# Fitting a minibinder to a restriction-modification specificity protein

The surface covered by this binder has two main parts. One is a largely hydrophobic stretch of helices, edged with charged side chains. The other is a more polar patch, built mostly from loops. Both belong to the target, a bacterial type I restriction modification DNA specificity domain-containing protein.

Target sequence: MSRIDDLLAELAPSGVTHRQLGEVAEYSPSRVDAAILDSTTFVGVDSLLPNKAGRVPAAYSPNTDRLTSYKPGDILIGNIRPYLKKIWLADNSGGCSGDVLCLRIKSSFGGQVEPDFLFYLLSSDRFFHFDMKHAKGAKMPRGDKAAILTFEIPLPPLEVQREIVRILDQFTQLEAELKAALPI

Starting binder sequence: KKKKDDDDDDEDDRRYRRRERENDKFYGRYMSKDLLKLLAKRLGVDPEDMYKAFKKIRKIVGL

This is the structural model for those sequences.
């Protein structure tokens, strides 16, 4: 019997509740001046790597003077061609372009949702298929911001979220080690 | 001051396709149970308990 099963039996005996993403998260309402940003604090869509590979320092300057502000724990998602699966859990503060979605856990849910757990949920193929399903445009599909907030997420007890994150972090690390050991 | 050009969009598609090919090669070598058995060894747990935990995680998270 796994620790997850034990925690669910104790803390969620009636099952795992579900909520729409927009009940627990919002698009960042904060703004920041482009003038204080550098290549490590500005995130354009080109700064996000495909296939959930994180971000790199920006190669291009912001194209506007005021940008969406992000902070640690925010989830940044590339909004052009969602099938590229550009997603990053922020570990610093800065600004992102209008083509990058910045999702922030609402303060009222700060003790109920782990940012790393939400990151795994939104890194799932189920999420990106949902994002693509509602995307608009044929050649350069863009995610539908309103539809994205209707994505249904499971919200198990916080201790269950932490155990899931612990296991998935170790699995992800194992995958990375094995991939690095593969011969060319 | 740098500006984005159309070649950057093509580079994203090339990176995406390259990573997809690399993933296909990796998962062709390692079956899901092989990875979970190695993880169980790393964490000091019975492989059957790890398989059950991951089945639950996949159902909850949608991996």
């Amino acid at each position: 019997m796994s620790r997850i099963d034990d925690l669910l039996a104790e803390l969620a005996p009636s099952g795992v509740t579900h909520r729409q993403l927009g009940e627990v998260a919002e698009y960042s309402p904060s703004r920041v001046d482009a003038a204080i940003l550098d290549s490590t604090t500005f995130v354009g869509v080109d700064s996000l790597l495909p296939n959930k590979a994180g971000r790199v320092p920006a190669a291009y300057s912001p194209n506007t003077d005021r940008l969406t502000s992000y902070k640690p724990g925010d989830i940044l998602i590339g909004n052009i061609r969602p099938y590229l699966k550009k997603i990053w859990l922020a570990d610093n503060s800065g600004g992102c372009s209008g083509d990058v979605l910045c999702l922030r856990i609402k303060s009222s849910f700060g003790g109920q949702v782990e940012p790393d757990f939400l990151f795994y949920l939104l890194s799932s193929d189920r999420f990106f298929h949902f994002d693509m399903k509602h995307a608009k445009g044929a050649k350069m599909p863009r995610g539908d911001k309103a539809a994205i907030l209707t994505f249904e997420i499971p919200l198990p007890p916080l201790e269950v979220q932490r155990e899931i994150v612990r296991i998935l972090d170790q699995f992800t690390q194992l995958e990375a080690e094995l991939k690095a050991a593969l011969p060319i | 001051k740098k500006k984005k050009d159309d070649d950057d969009d093509d580079e994203d598609d090339r990176r995406y396709r390259r990573r997809e090919r690399e993933n296909d090669k990796f998962y062709g070598r390692y079956m899901s149970k092989d990875l979970l058995k190695l993880l169980a060894k790393r964490l000091g747990v019975d492989p059957e308990d790890m398989y059950k935990a991951f089945k639950k995680i996949r159902k909850i998270v949608g991996l």

The binder has 63 residues and three helices. Helix 1 runs from the polar patch to the helical surface, where helices 2 and 3 also lie. All structures and binding effects described here are predicted by computation, and none is measured in a laboratory.

Each step mutates the baseline, meaning the best design so far, and is compared with it. Mutations are always in the binder.

## Step 1: Arg15Trp and Arg29Val

Arg15Trp and Arg29Val, both in helix 1, come out behind in the prediction. Arg15 rests against target Pro50, whereas tryptophan finds no stable partner. Position 29 exchanges target Leu182 for Phe171 and Glu175 as the binder shifts. Binder Asp9 also loses its salt bridge to target Arg81, so the cost may extend beyond the mutated sites.

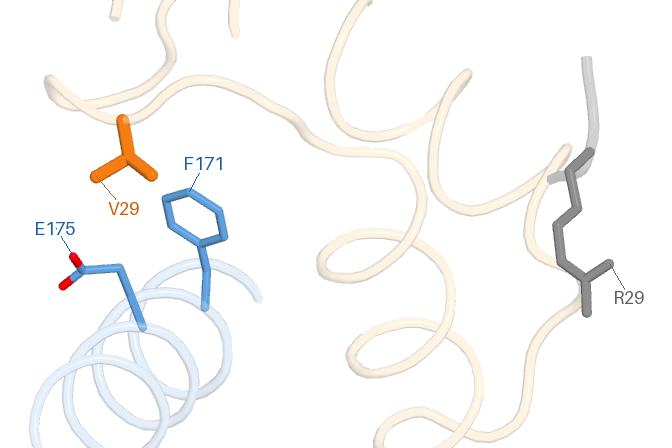
Arg29Val near target Phe171 and Glu175, with the old binder laid onto the new pose; the old side chain is gray, the new one orange and target residues blue. Here and below, any dashes link polar atoms that lie close in one sampled model; the text follows the consensus of the predictions, so the two can differ.

## Step 2: Tyr16Gln, Asp49Leu and Ala53Met

The prediction puts Tyr16Gln, Asp49Leu and Ala53Met behind the baseline. In helix 1, Tyr16 spans target Pro50, Asn51, Tyr83 and Leu84, while glutamine reaches only Pro50 and Leu84. In helix 3, Leu49 trades a hydrogen bond to the target's Met1 backbone for contact with Ser2, and Met53 meets target Ser2 and Ile167. This new packing apparently cannot repay the losses.

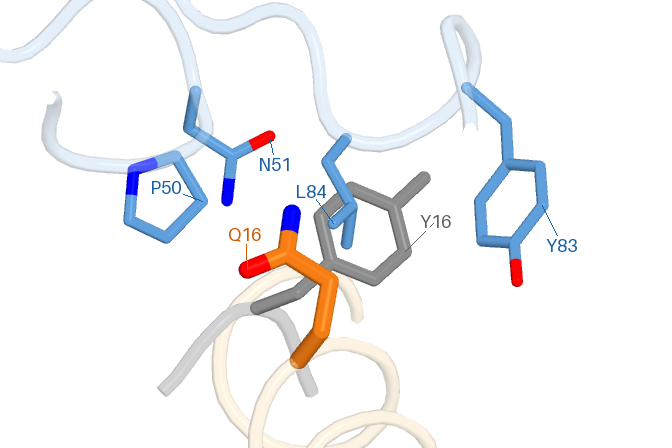
Tyr16Gln among target Pro50, Asn51, Tyr83 and Leu84.

## Step 3: Lys3Leu, Leu39Phe and Arg42Tyr

With Lys3Leu, Leu39Phe and Arg42Tyr, the design falls far behind in the prediction. In the baseline, loop residue Lys3 only grazes target Tyr60. On helix 2, Leu39 lies against target Gln170 and Phe171, and Arg42 pairs with target Glu177. The variant cannot be placed reliably, so crowding by the rings and loss of the charge pair remain only possible explanations.

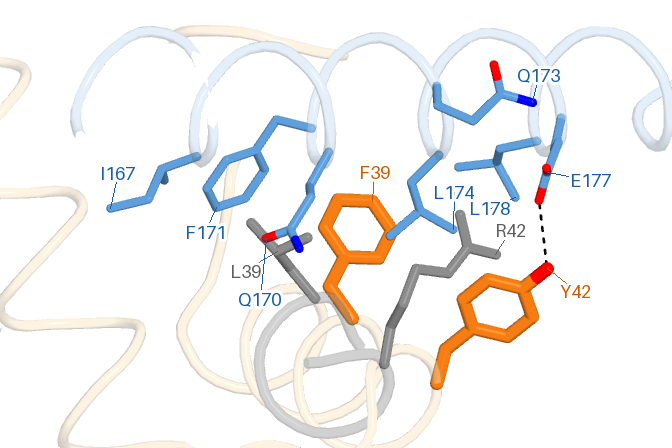
Leu39Phe and Arg42Tyr beside target Gln170, Phe171, Leu174 and Glu177.

## Step 4: Tyr16Leu and Ala53Asn

Tyr16Leu with Ala53Asn comes out far behind in the prediction. Of the tyrosine's partners, leucine keeps only target Leu84, suggesting that hydrophobicity alone cannot replace a broad ring. Asn53 gains a hydrogen bond to target Ser2, but binder Asp12 loses its salt bridge to target Lys86.

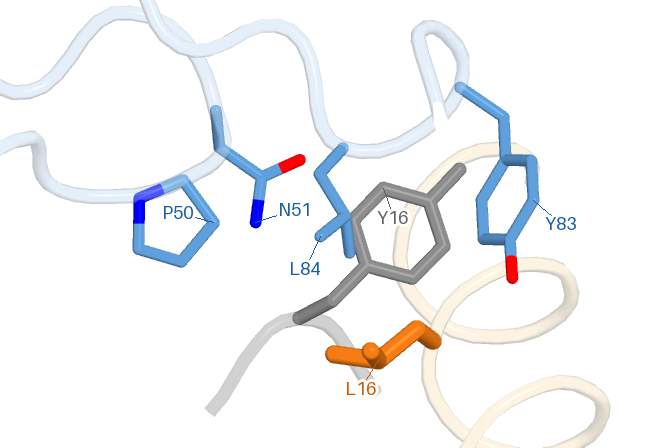
Tyr16Leu with target Pro50, Asn51, Tyr83 and Leu84.

## Step 5: Arg15Met, Arg17Lys and Ile60Met

Arg15Met, Arg17Lys and Ile60Met come out ahead in the prediction, and all three enter the baseline. Met15 keeps target Pro50 and adds Leu49, while position 17 has no lasting contact before or after. In helix 3, Met60 retains target Pro154 and exchanges Ile164 for Pro156.

Hydrogen bonds also form from the binder backbone at positions 59 and 60 to target Arg126, and at 61 to target Ser124. Flexible methionine may help this helix end settle, although no single mutation can be given the credit.

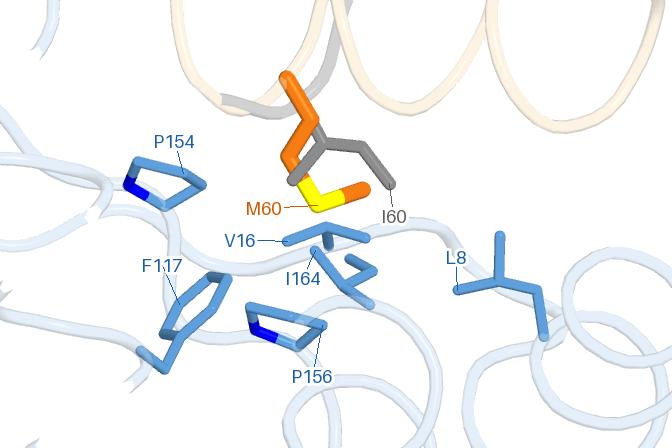
Ile60Met near target Phe117, Pro154, Pro156 and Ile164.

## Step 6: Arg42Glu and Asp49Asn

Arg42Glu and Asp49Asn leave the design far behind the new baseline in the prediction. Position 42 still touches target Leu174, but reversing its charge removes the salt bridge to target Glu177. Asn49 gives up the hydrogen bond to the backbone of target Met1. Either polar loss could contribute.

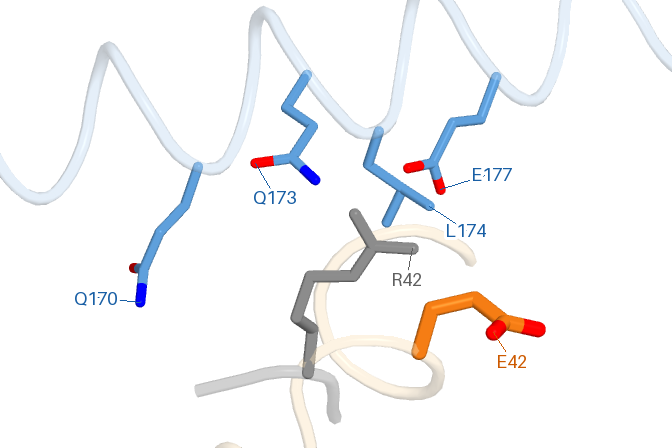
Arg42Glu beside target Gln170, Gln173, Leu174 and Glu177.

## Step 7: Met15Glu and Leu43Met

The prediction places Met15Glu with Leu43Met ahead, and both are carried forward. Glu15 releases target Leu49 but keeps Pro50. In helix 2, Leu43 reaches only target Gln170, whereas the longer methionine also lies along Arg166 and Ile167. Nearby, binder Arg42 gains a hydrogen bond to target Gln170. A closer fit of helix 2 is a plausible cause, though the two mutations are not tested separately.

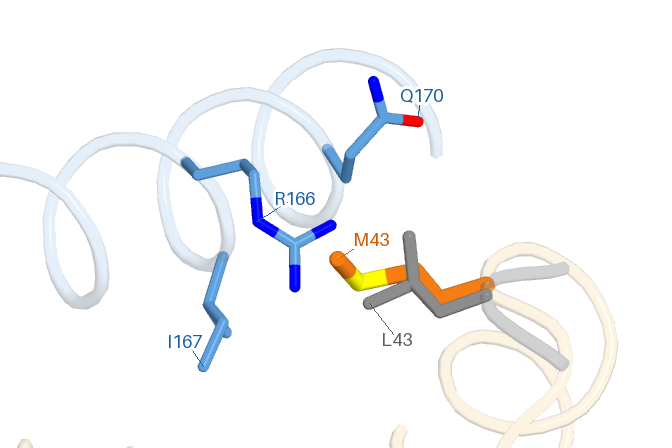
Leu43Met against target Arg166, Ile167 and Gln170.

## Step 8: Tyr16Ala, Glu20Leu and Arg29Pro

Together, Tyr16Ala, Glu20Leu and Arg29Pro land far behind in the prediction. Ala16 holds none of the ring's contacts, Leu20 trades a hydrogen bond to target Asn51 for contact with Lys85, and Pro29 loses target Leu182. The binder also shifts on the surface. Proline lacks the backbone hydrogen bond donor that a helix uses, so it may distort helix 1.

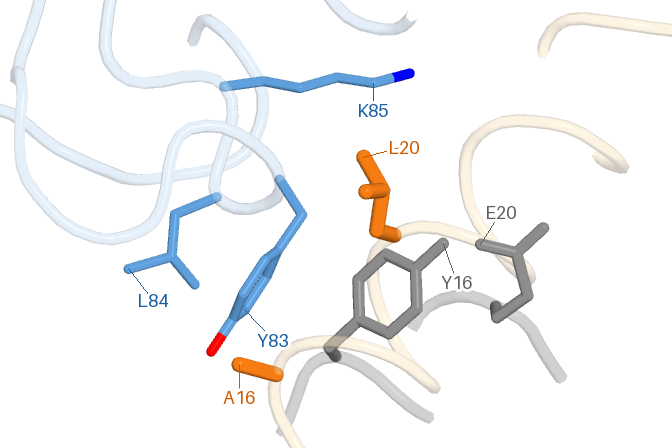
Tyr16Ala and Glu20Leu near target Tyr83, Leu84 and Lys85, with the old binder laid onto the new pose.

## Step 9: Arg42Glu and Ile57Ala

A design carrying Arg42Glu and Ile57Ala comes out far behind in the prediction. Glu42 sets a negative charge beside target Glu177, replacing a salt bridge with likely repulsion. In helix 3, Ile57 sits among target Ile4, Ile164, Ile167 and Leu168. Alanine loses Ile4 and probably leaves this hydrophobic site underfilled.

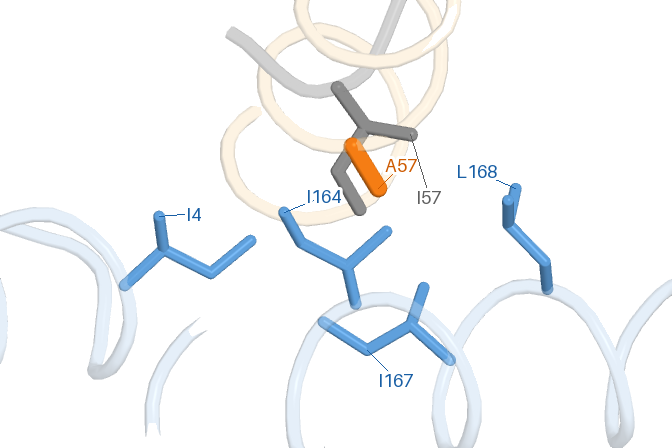
Ile57Ala among target Ile4, Ile164, Ile167 and Leu168.

## Step 10: Tyr16Ala and Glu20Leu

Tyr16Ala and Glu20Leu come out behind in the prediction. Ala16 touches target Pro50 and makes a backbone hydrogen bond to Asn51, but cannot reach Tyr83 or Leu84. Leu20 lacks the glutamate's hydrogen bond to target Asn51. Step 8 differs only by Arg29Pro and fares worse, so the proline appears to carry its own cost in this background.

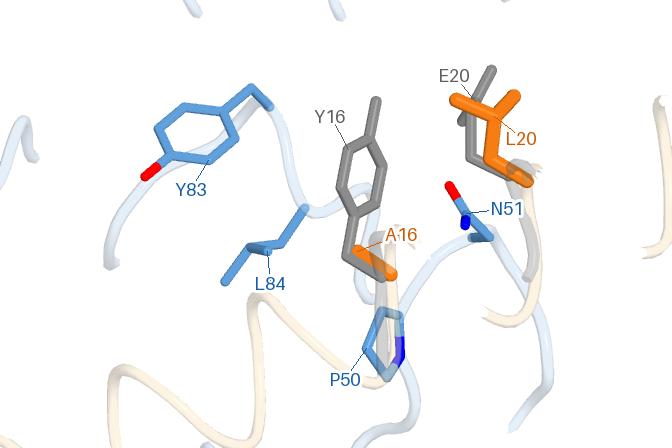
Tyr16Ala and Glu20Leu with target Pro50, Asn51, Tyr83 and Leu84.

## Step 11: Asp12Phe, Tyr16Asn and Arg42Trp

In the prediction, Asp12Phe, Tyr16Asn and Arg42Trp fall far behind. In helix 1 of the baseline, Asp12 forms salt bridges with target Arg81 and Lys86, while Arg42 pairs with target Glu177. Aromatic residues supply neither charge, and asparagine lacks the breadth of Tyr16. No dependable arrangement of the complex emerges, so the new contacts are unknown.

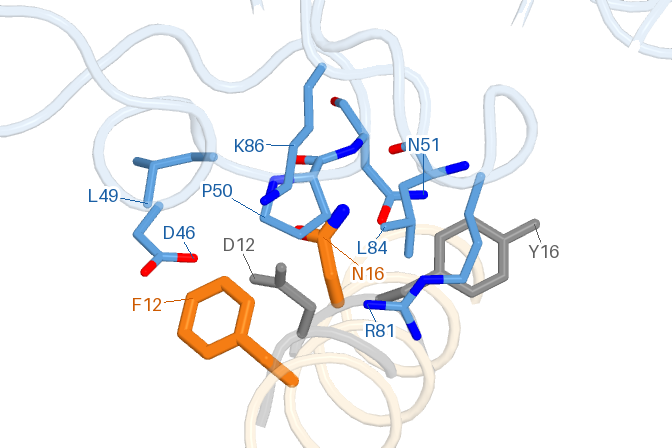
Asp12Phe and Tyr16Asn near target Pro50, Arg81, Leu84 and Lys86, with the variant laid onto the earlier design's pose.

## Step 12: Arg19Gln, Arg42Leu and Phe54Met

Arg19Gln, Arg42Leu and Phe54Met, one in each helix, put the design far behind in the prediction. Gln19 keeps target Asn51 but loses Ala53. Leu42 retains none of the arginine's links to target Gln170, Leu174 and Glu177. Met54 stays on target Leu168 and Phe171 but leaves Ile167. The penalty may be spread over all three sites.

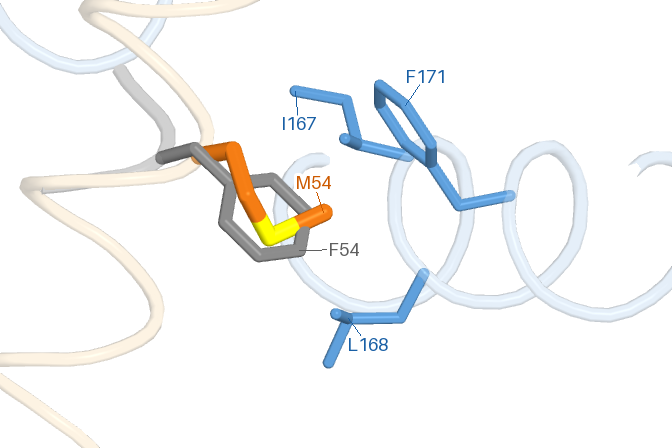
Phe54Met beside target Ile167, Leu168 and Phe171.

## Step 13: Glu15Ala, Leu39Phe and Val45Leu

The combination of Glu15Ala, Leu39Phe and Val45Leu comes out far behind in the prediction. Position 15 still meets target Pro50, and loop position 45 still has no settled partner. Phe39 adds target Ile167 and Leu174 to the leucine's contacts, but binder Met43 loses Ile167 and binder Arg42 loses its hydrogen bond to target Gln170. The ring may displace its neighbors, although the contacts do not fully explain so large a setback.

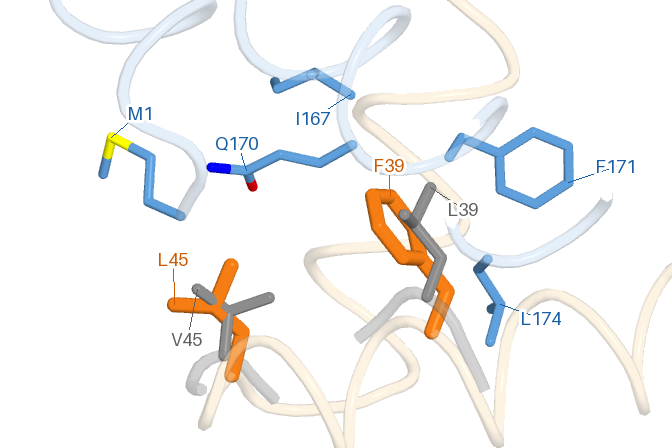
Leu39Phe and Val45Leu with target Met1, Ile167, Gln170, Phe171 and Leu174.

## Step 14: Asp13Gln, Glu20Leu and Asn23Met

Asp13Gln, Glu20Leu and Asn23Met, all in helix 1, fall behind in the prediction. Gln13 preserves a hydrogen bond to target Tyr83 but, being neutral, loses the salt bridge to Arg81. Leu20 and Met23 give up hydrogen bonds to target Asn51 and Lys179, respectively. This face of the helix seems better served by its original polar groups.

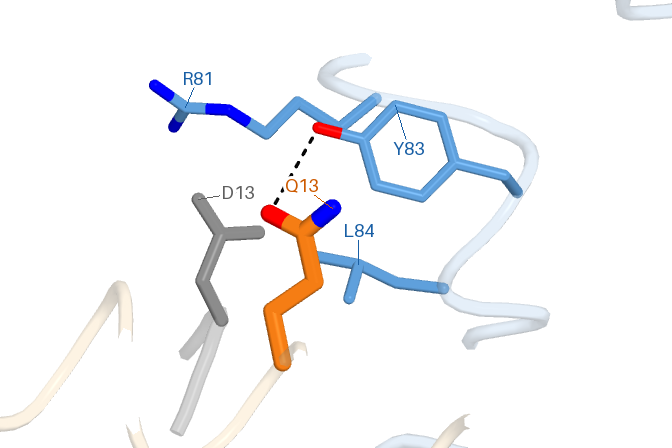
Asp13Gln near target Arg81, Tyr83 and Leu84.

## Step 15: Leu35Ser and Leu39Val

The prediction leaves Leu35Ser with Leu39Val far behind. Both helix 2 leucines lean on target Phe171. Ser35 only brushes it, while Val39 keeps target Gln170 and Phe171 with a shorter side chain. Thinner cover over the target's ring is a likely cause, and both replacements also favor helices less than leucine does.

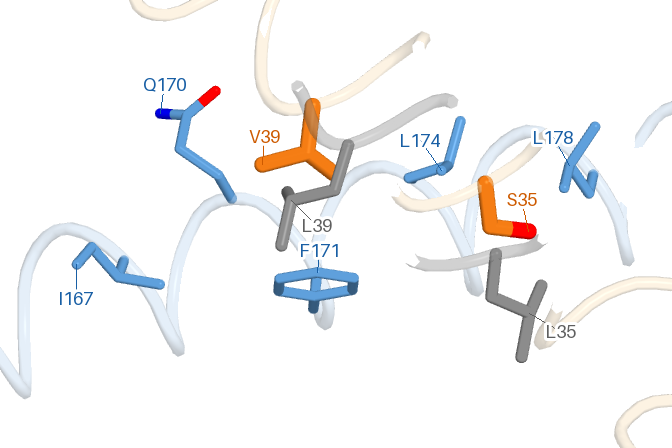
Leu39Val and Leu35Ser beside target Gln170, Phe171 and Leu174.

## Step 16: Tyr16Ser, Leu39Met and Phe54Tyr

With Tyr16Ser, Leu39Met and Phe54Tyr, the design comes out behind in the prediction. Ser16 touches target Pro50 and hydrogen bonds to Asn51, but loses Tyr83 and Leu84. Met39 adds target Leu174. Tyr54 keeps target Phe171 while losing Ile167 and Leu168, perhaps because its hydroxyl is ill suited to that nonpolar site.

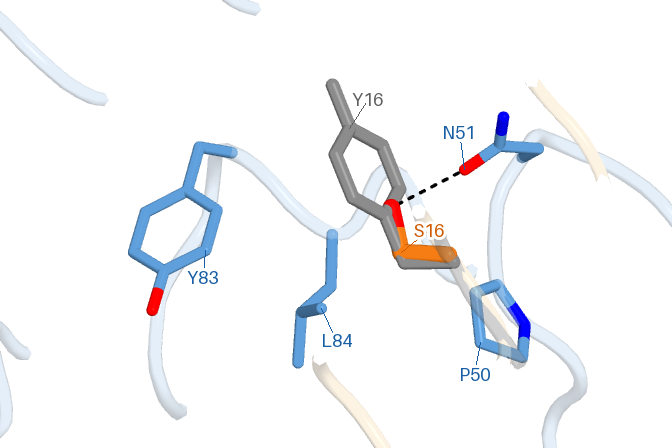
Tyr16Ser among target Pro50, Asn51, Tyr83 and Leu84.

## Step 17: Asp13Glu and Asp49Glu

Asp13Glu and Asp49Glu come out about level in the prediction, and the baseline is retained. Glu13 keeps both the salt bridge to target Arg81 and the hydrogen bond to Tyr83, and now also leans on that ring. Position 49 skims target Met1 and Ser2 in either form. Both sites appear to tolerate a longer side chain of the same charge.

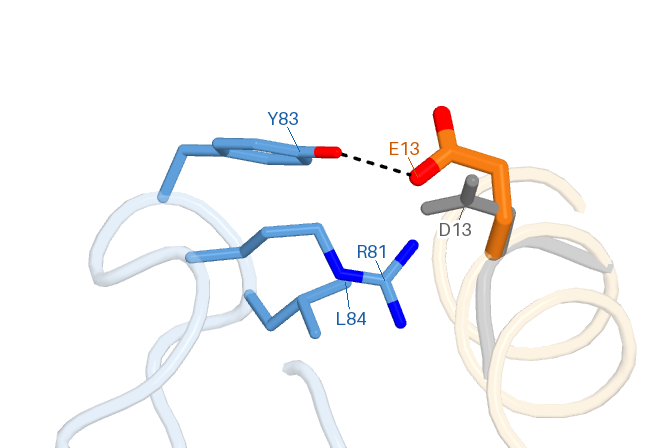
Asp13Glu near target Arg81, Tyr83 and Leu84.

## The resulting design

The best design is the one from step 7, which comes out ahead of the start and has a confidently predicted interface. Relative to the start, it carries Arg15Glu, Arg17Lys, Leu43Met and Ile60Met.

Final binder sequence: KKKKDDDDDDEDDREYKRRERENDKFYGRYMSKDLLKLLAKRMGVDPEDMYKAFKKIRKMVGL

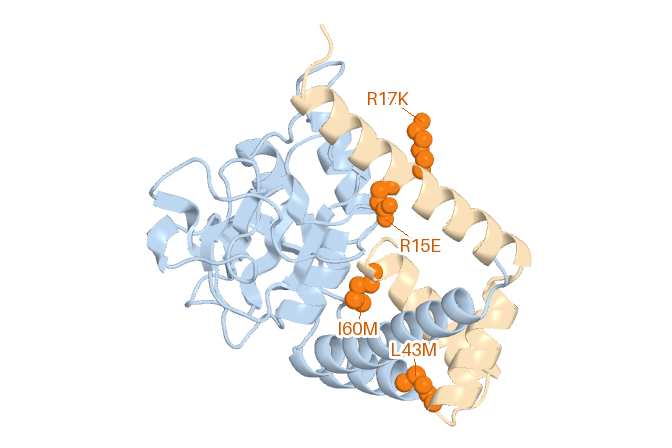
The whole final complex, with the target pale blue, the binder pale orange and side chains that differ from the start as orange spheres.

## What this target wants from a binder

On the helical surface, the predictions favor well-fitted hydrophobic side chains. Binder Leu35, Leu36, Leu39 and Phe54 gather around target Phe171, and binder Ile57 fills the adjoining aliphatic site. Methionine suits binder positions 43 and 60, although each arrives alongside other mutations. Arginine is favored at binder position 42, opposite target Glu177: every variant that replaces it falls far behind.

On the polar patch, the predictions favor acidic residues at binder positions 9, 12 and 13, facing the target's Arg81 and Lys86, with either acid serving at 13. They also favor the broad ring of binder Tyr16 and a hydrogen bond from binder Glu20 to target Asn51.

The changes to avoid, by these predictions, are shrinking binder positions 16, 35, 39 or 57, removing the charge at 12, 13 or 42, and placing leucine at 20, proline at 29 or phenylalanine at 39. Because every step combines mutations, the patterns that recur, especially at positions 16 and 42, deserve the most weight.